# Mutating a nanobody against a bacterial sugar phosphatase

A tyrosine, set between a proline and a threonine in a surface loop, was the landmark of the site studied here. The target was 3-deoxy-D-manno-octulosonate 8-phosphate phosphatase from a Myxococcales bacterium, and the binder was a nanobody of 113 residues. Every structure and every verdict on binding came from computation, not measurement.

Target sequence: MKTPPFHITRAQVAARASRVRLVLVDNDGTLTDGQCYYTARGEEMKVYSLRDGIGVQLLREAGVETAIVSREASEIAARRAETLKLPYTFLGVENKLEHLAQIEATTGFKRDVMAYMGDDVGDLEIMRALSAVSLVGTPADGHGLLRDHAHFISDKPGGHGAFRAFAEWLLAWRA

Starting nanobody: QVQLVESGGGLVQPGRSLRLSCAASGYTFSSLFLAWYRQAPGKQRELVASIFTYDRTNYADSVKGRFTISRDNGKNTVYLQMNSLKPEDTAVYYCNVVTYNYWGQGTQVTVSS

The predicted pose of the binder on its target:
Amino acid sequence: MKTPPFHITRAQVAARASRVRLVLVDNDGTLTDGQCYYTARGEEMKVYSLRDGIGVQLLREAGVETAIVSREASEIAARRAETLKLPYTFLGVENKLEHLAQIEATTGFKRDVMAYMGDDVGDLEIMRALSAVSLVGTPADGHGLLRDHAHFISDKPGGHGAFRAFAEWLLAWRA
Amino acid sequence: QVQLVESGGGLVQPGRSLRLSCAASGYTFSSLFLAWYRQAPGKQRELVASIFTYDRTNYADSVKGRFTISRDNGKNTVYLQMNSLKPEDTAVYYCNVVTYNYWGQGTQVTVSS
Repeated sequence: MKTPPFHITRAQVAARASRVRLVLVDNDGTLTDGQCYYTARGEEMKVYSLRDGIGVQLLREAGVETAIVSREASEIAARRAETLKLPYTFLGVENKLEHLAQIEATTGFKRDVMAYMGDDVGDLEIMRALSAVSLVGTPADGHGLLRDHAHFISDKPGGHGAFRAFAEWLLAWRA
Repeated sequence: QVQLVESGGGLVQPGRSLRLSCAASGYTFSSLFLAWYRQAPGKQRELVASIFTYDRTNYADSVKGRFTISRDNGKNTVYLQMNSLKPEDTAVYYCNVVTYNYWGQGTQVTVSS
């Protein structure tokens, strides 16, 4: 039997969930399934789940905002953020953990009120850092290293309601 | 290609005002988050003010009540109005498109008697 790499008590989960004010979320592979449509002009379309949009709304109704943090400087992700009326969006972020200090400075939130959801190795360092002070999750199809470090593993894959599942899980602990 | 041009820096006496401008070319600000940072010699770059979508703003404690960030989407320009300047405000001021993390080249502000 393998010992899980992260362990926190139910009391710790409830306390951390109660503090969450901002959920940081990766775009490709988390809000999308990681695919996009290409033409001769390049990347043309990404597909998002409307269910994840409801997750954003549920969090907002509980006083929790959502922010996309992405390595890609995607205009498509920017438009999705705009349609969801996200107050914060961070694109073209080469190193998400190094950028976290700038996210704290520009938003005024400290990292212990930031939850995170990501799906691939580019999320590992920021998820490890946030797992120490807050709550982190990954989709059902998240990379194995992330699954070993997540407090929550969705039963939904990226782009198919994974973020909504995380949002509902966070909110369930805040009751 | 995005270009950010800061202007409005200079040498001023304490208690006076300056207005910094940052104009973008090749890009529009309509749904972007924008910020001013500053860096004094030997110090780390620090946030001064930020403005997000729907005109939410944030300010460093050291400048609250003295500095105002604003934008004019018609001119594709973000401003920093700096009133009641102090010697401690002396720094290179940088415009930053927070959403994409683009930086200008900076403009020097010197506050000295």

Residues are numbered sequentially along each chain, without an antibody numbering scheme. Each round mutated the best design so far, called the parent sequence, and was compared with it.

## Round 1: S50E/Y54E

Applied to the starting nanobody, S50E/Y54E was predicted to be highly detrimental to binding. In CDR2, Ser50 had hydrogen-bonded to the backbone of target Thr106, and Tyr54 had rested against target Lys85. The variant could not be placed reliably on the target. A long, charged glutamate may have been a poor substitute for serine so near the target backbone, but neither mutation was tested alone. Both were discarded.

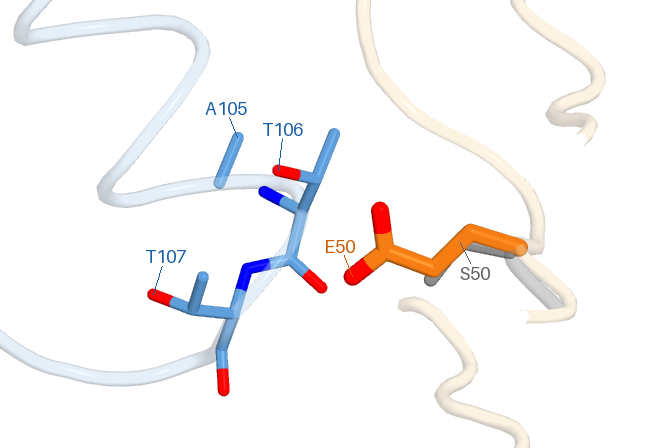
S50E overlaid on the parent's pose near target Ala105, Thr106 and Thr107, with the old side chain gray, the new one orange and target residues blue. In every panel, a dashed line is a polar contact in that particular model; the text counts only contacts that most of the models share.

## Round 2: F33V

F33V yielded a binder predicted to be about equivalent to the parent sequence. Phe33 of CDR1 had lain across target Pro87, Tyr88 and Thr89, which the smaller valine only grazed. Binder Leu47 also lost contact with target Thr106, and binder Asn101 lost its hydrogen bond to target Gln102. The ring thus seemed dispensable, but the parent was retained.

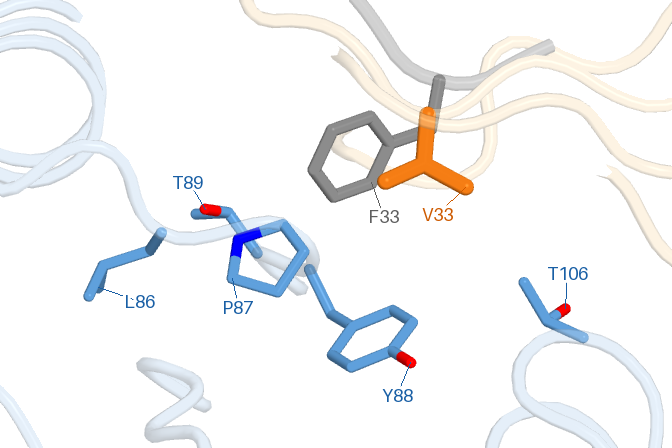
F33V beside target residues Leu86 to Thr89 and Thr106.

## Round 3: F33V/V98G

After F33V/V98G, the binder was predicted to hold the target far more tightly than the parent did. Binder Val33 now sat against target Tyr88. In CDR3, Val98 had contacted target Phe90 and Thr106, whereas glycine merely brushed Thr89 and Phe90. Binder Asn58 gained a hydrogen bond to the target's Thr106 backbone and a contact with Thr107, although binder Leu47 and Asn96 lost their links to target Thr106 and Gln102, respectively.

Since F33V alone had been neutral, the gain pointed to V98G, at least alongside Val33. Removing the side chain may have let the binder settle more favorably. This variant became the parent sequence.

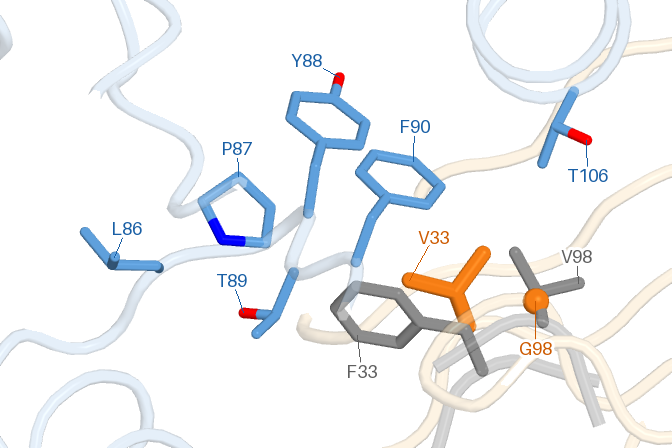
F33V/V98G with target residues Leu86 to Phe90 and Thr106.

## Round 4: N58Q

The binder bearing N58Q was predicted to stick far worse than the parent. Asn58 of CDR2 had hydrogen-bonded to the backbone of target Ala105 and Thr106 while touching Thr107. Glutamine gave no dependable model of the complex, perhaps because its extra methylene carried the amide past those partners. Asparagine was kept.

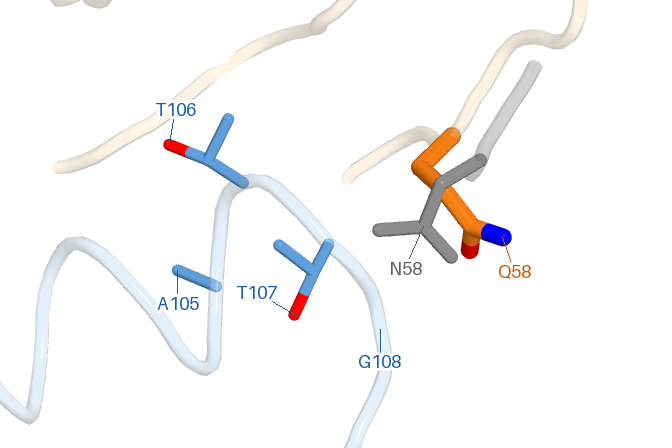
N58Q beside target residues Ala105 to Gly108.

## Round 5: N58D/G98L

Introducing N58D/G98L into the parent greatly loosened its predicted grip, and no credible binding arrangement emerged. Aspartate lacks the amide with which binder Asn58 could donate hydrogen bonds to target carbonyls. Leucine added bulk where binder Gly98 had skimmed target Thr89 and Phe90. Either change could have been responsible, and both were dropped.

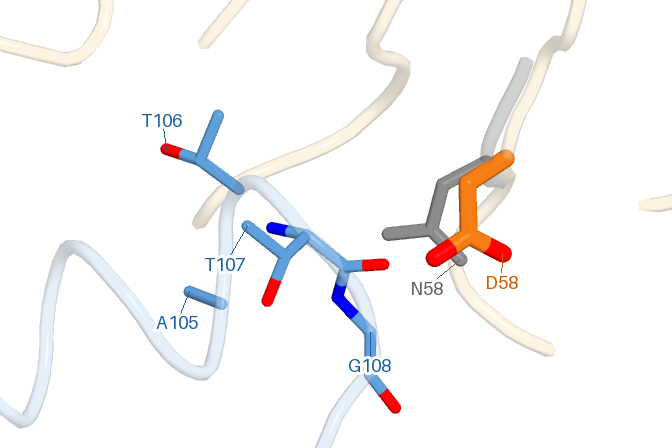
N58D overlaid on the parent's pose near target residues Ala105 to Gly108.

## Round 6: N58L

N58L was predicted to be detrimental to binding. Leucine still touched target Thr107 but could not hydrogen-bond to Ala105 or Thr106, and binder Arg56 no longer nestled against target Glu65. Taken with the other substitutions at binder position 58, this suggested that both the length and the amide of asparagine mattered. The parent stood.

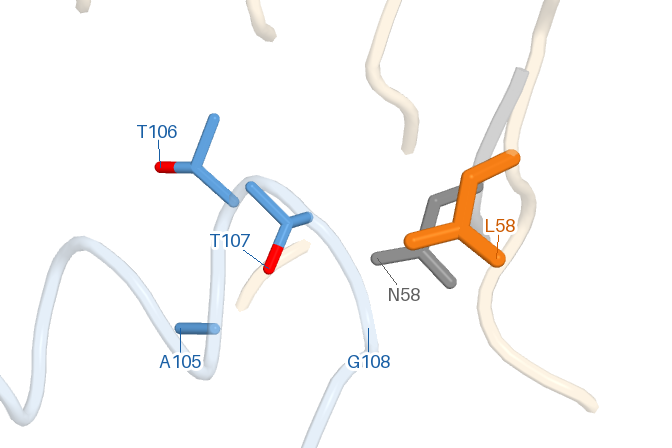
N58L beside target residues Ala105 to Gly108.

## Round 7: S30K/S31F/F52S

S30K/S31F/F52S yielded a binder predicted to be tighter than the parent. In CDR1, position 30 made no lasting contact as either residue, while Phe31 leaned on target Glu82, which serine had hardly reached. In CDR2, Phe52 had spanned target Tyr88, Thr106 and Thr107, whereas Ser52 sat against Pro87 and Tyr88.

Binder Thr53 gained hydrogen bonds to the backbone of target Pro87, and binder Tyr54 met target Leu86. Binder Arg56 lost its packing against target Glu65 and Pro87, and binder Asn58 its bond to target Thr106. The smaller serine may have let CDR2 approach the target loop, although no single mutation could be credited. All three were carried forward.

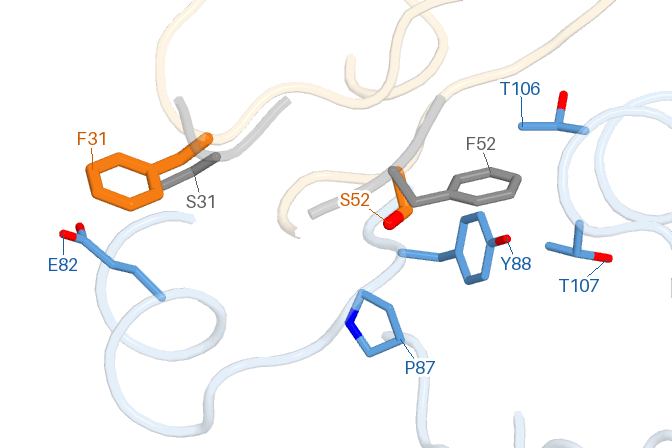
F52S and S31F with target Glu82, Pro87, Tyr88, Thr106 and Thr107.

## Round 8: T99V/Y100V

After T99V/Y100V, the binder was expected to hold on far more loosely than the parent. In CDR3, Thr99 had contacted target Thr89 and Leu91 and shared a backbone hydrogen bond with Leu91, while Tyr100 had covered target Ala73 and Leu91. The variant had no trustworthy docked structure. Losing the hydroxyl at 99, the ring at 100, or both may have unseated the loop, and the pair was rejected.

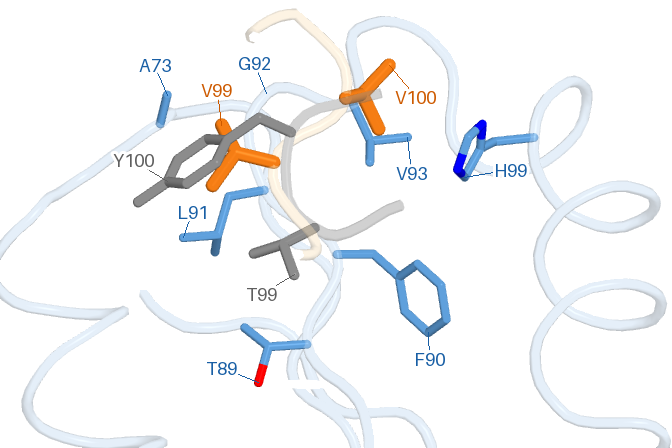
T99V/Y100V with target Ala73, Thr89 to Val93, and His99.

## Round 9: T28S

The binder bearing T28S was predicted to stick about as well as the parent. Neither residue at this CDR1 position touched the target consistently, so the lost methyl group presumably mattered little. Threonine remained.

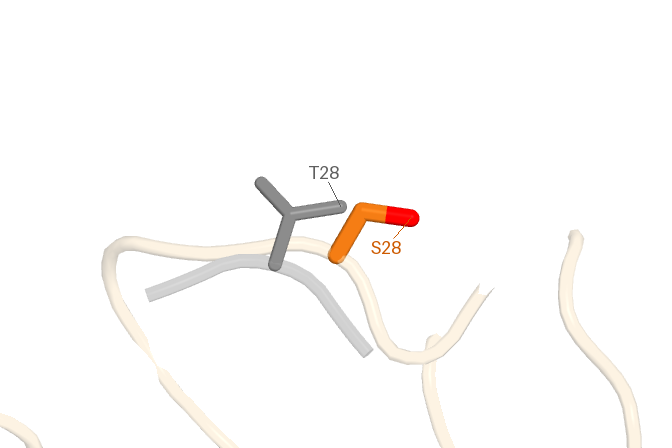
T28S, with no target residue close enough to be drawn.

## Round 10: D55G

Introducing D55G left the predicted grip essentially unchanged. This CDR2 position made no sustained target contact before or after, although neighboring Thr53 lost a hydrogen bond to the backbone of target Leu86. The mutation was not adopted.

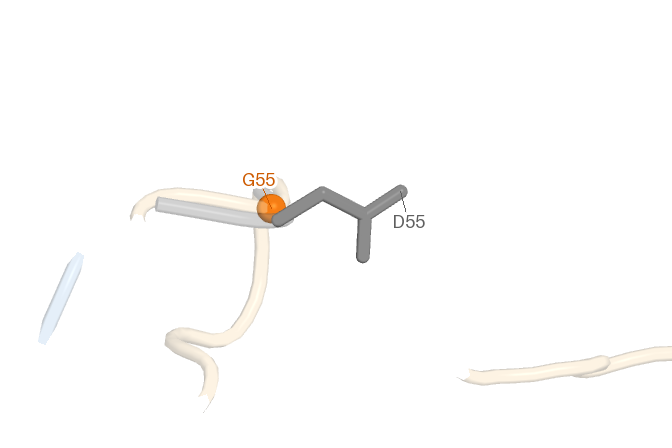
D55G, with no target residue near enough to be shown.

## Round 11: V33T

Applied to the parent, V33T was predicted to be detrimental to binding. Threonine kept valine's contact with target Tyr88 and added a hydrogen bond to the Pro87 backbone, so the contacts alone did not explain the decline. Burying a hydroxyl may have cost more than the bond repaid, at a position where nonpolar phenylalanine and valine had performed alike. Valine stayed.

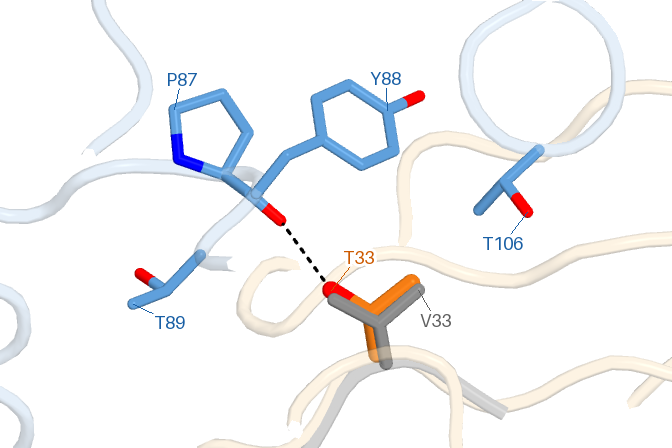
V33T beside target Pro87, Tyr88, Thr89 and Thr106.

## Round 12: F31Y

F31Y yielded a binder whose predicted affinity roughly matched the parent's. Tyrosine preserved the ring's contact with target Glu82 and added a hydrogen bond to it. That bond may simply have replaced one with water. Phenylalanine was retained.

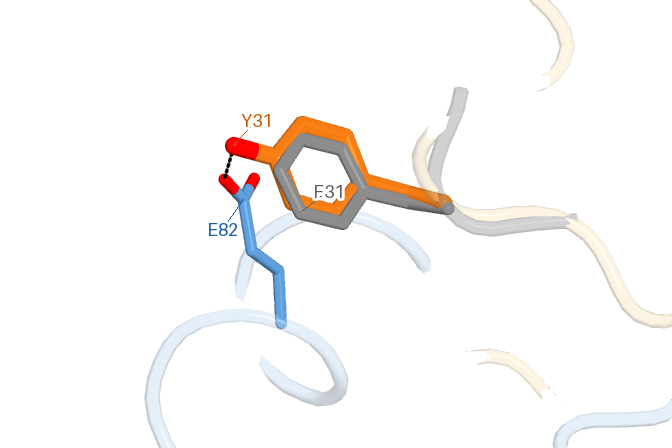
F31Y beside target Glu82.

## Round 13: S52Y/N101H

After S52Y/N101H, the modelled hold on the target was far looser than the parent's, and the variant's placement was uncertain. Binder Ser52 had fitted against target Pro87 and Tyr88, while Asn101 of CDR3 had touched target His99 and hydrogen-bonded to Gln102. Either new ring might have crowded its surroundings, although earlier designs had accommodated phenylalanine at 52. Neither mutation was kept.

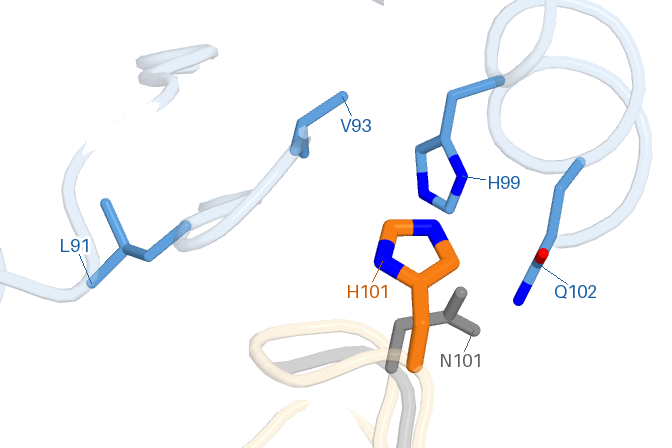
N101H overlaid on the parent's pose near target Leu91, Val93, His99 and Gln102.

## Round 14: V33F/T53F/G98T

The binder bearing V33F/T53F/G98T was predicted to stick far worse than the parent, and no convincing complex was obtained. Binder Val33 had contacted target Tyr88, binder Thr53 had bonded to the backbone of target Leu86 and Pro87, and binder Gly98 had lain near target Thr89 and Phe90. All three replacements were larger, making crowding plausible without identifying a culprit. The parent was unchanged.

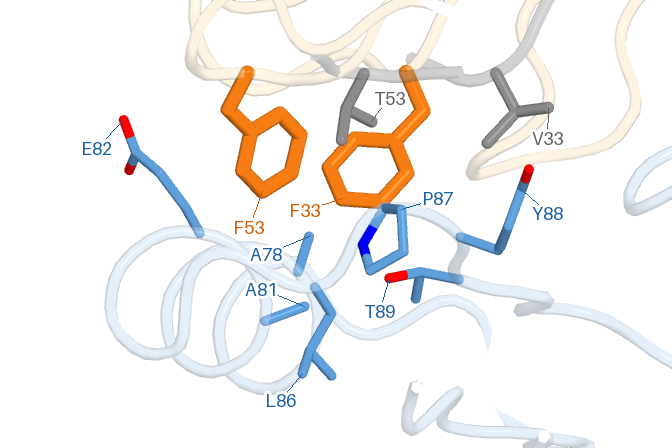
V33F and T53F with target Ala78, Ala81, Glu82 and Leu86 to Thr89.

## Round 15: Y54D

Introducing Y54D into the parent improved its predicted grip. Binder Tyr54 had contacted target Lys85 and Leu86 and hydrogen-bonded to the Glu82 backbone, whereas aspartate only grazed Pro87. Binder Arg56 regained its packing against target Glu65 and Pro87, while framework Tyr37 lost a hydrogen bond to target Thr106.

Removing the ring may have let CDR2 seat its arginine better. The result also hinted that the loss with S50E/Y54E owed more to position 50, although the background and the acidic residue differed. Y54D was carried forward.

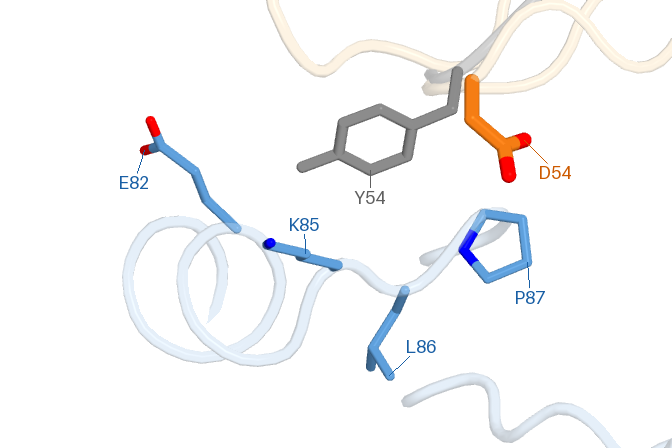
Y54D beside target Glu82, Lys85, Leu86 and Pro87.

## The resulting design

The best design combined S30K/S31F/F33V/F52S/Y54D/V98G. It was predicted to bind far better than the starting nanobody, and its interface was modelled with confidence.

Final sequence: QVQLVESGGGLVQPGRSLRLSCAASGYTFKFLVLAWYRQAPGKQRELVASISTDDRTNYADSVKGRFTISRDNGKNTVYLQMNSLKPEDTAVYYCNVGTYNYWGQGTQVTVSS

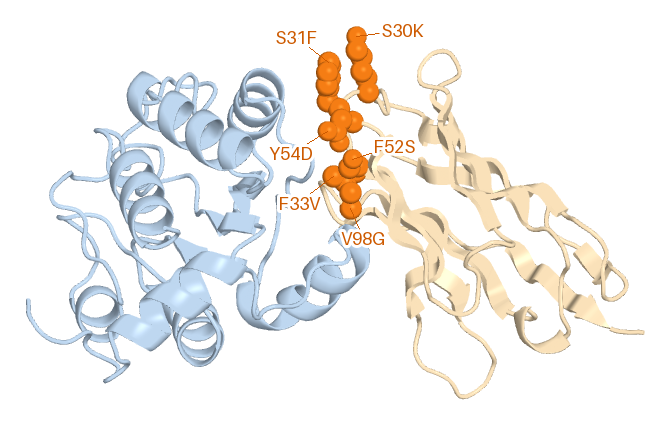
The final complex, with the target pale blue, the binder pale orange and the side chains that differ from the start as orange spheres.

## What the target wants from a binder

The predictions favored a binder that fitted closely along the target's Leu86 to Leu91 loop and bonded to its backbone. Small side chains suited this stretch: nonpolar valine at binder position 33, serine at 52, threonine at 53 and glycine at 98. Binder Thr99 and the ring of Tyr100 continued the interface at target Leu91.

At the neighboring helix, the predictions favored asparagine at binder position 58, bonded to the backbone of target Ala105. Binder Ser50 and Asn101 supplied hydrogen bonds to target Thr106 and Gln102, and framework Leu47 rested on target Ala105. Elsewhere, binder Arg56 formed a salt bridge with target Glu65, aspartate was preferred to tyrosine at binder position 54, and either phenylalanine or tyrosine at 31 suited target Glu82. Binder positions 28 and 55 tolerated the changes tried.

The predictions disfavored replacing binder Asn58 or putting threonine at 33. On the weaker evidence of combined mutations, they also disfavored glutamate at 50, added bulk at 52, 53, 98 or 101, and valines at 99 and 100. Extra hydrogen bonds did not by themselves improve predicted binding, and every gain included the replacement of a side chain by a smaller one.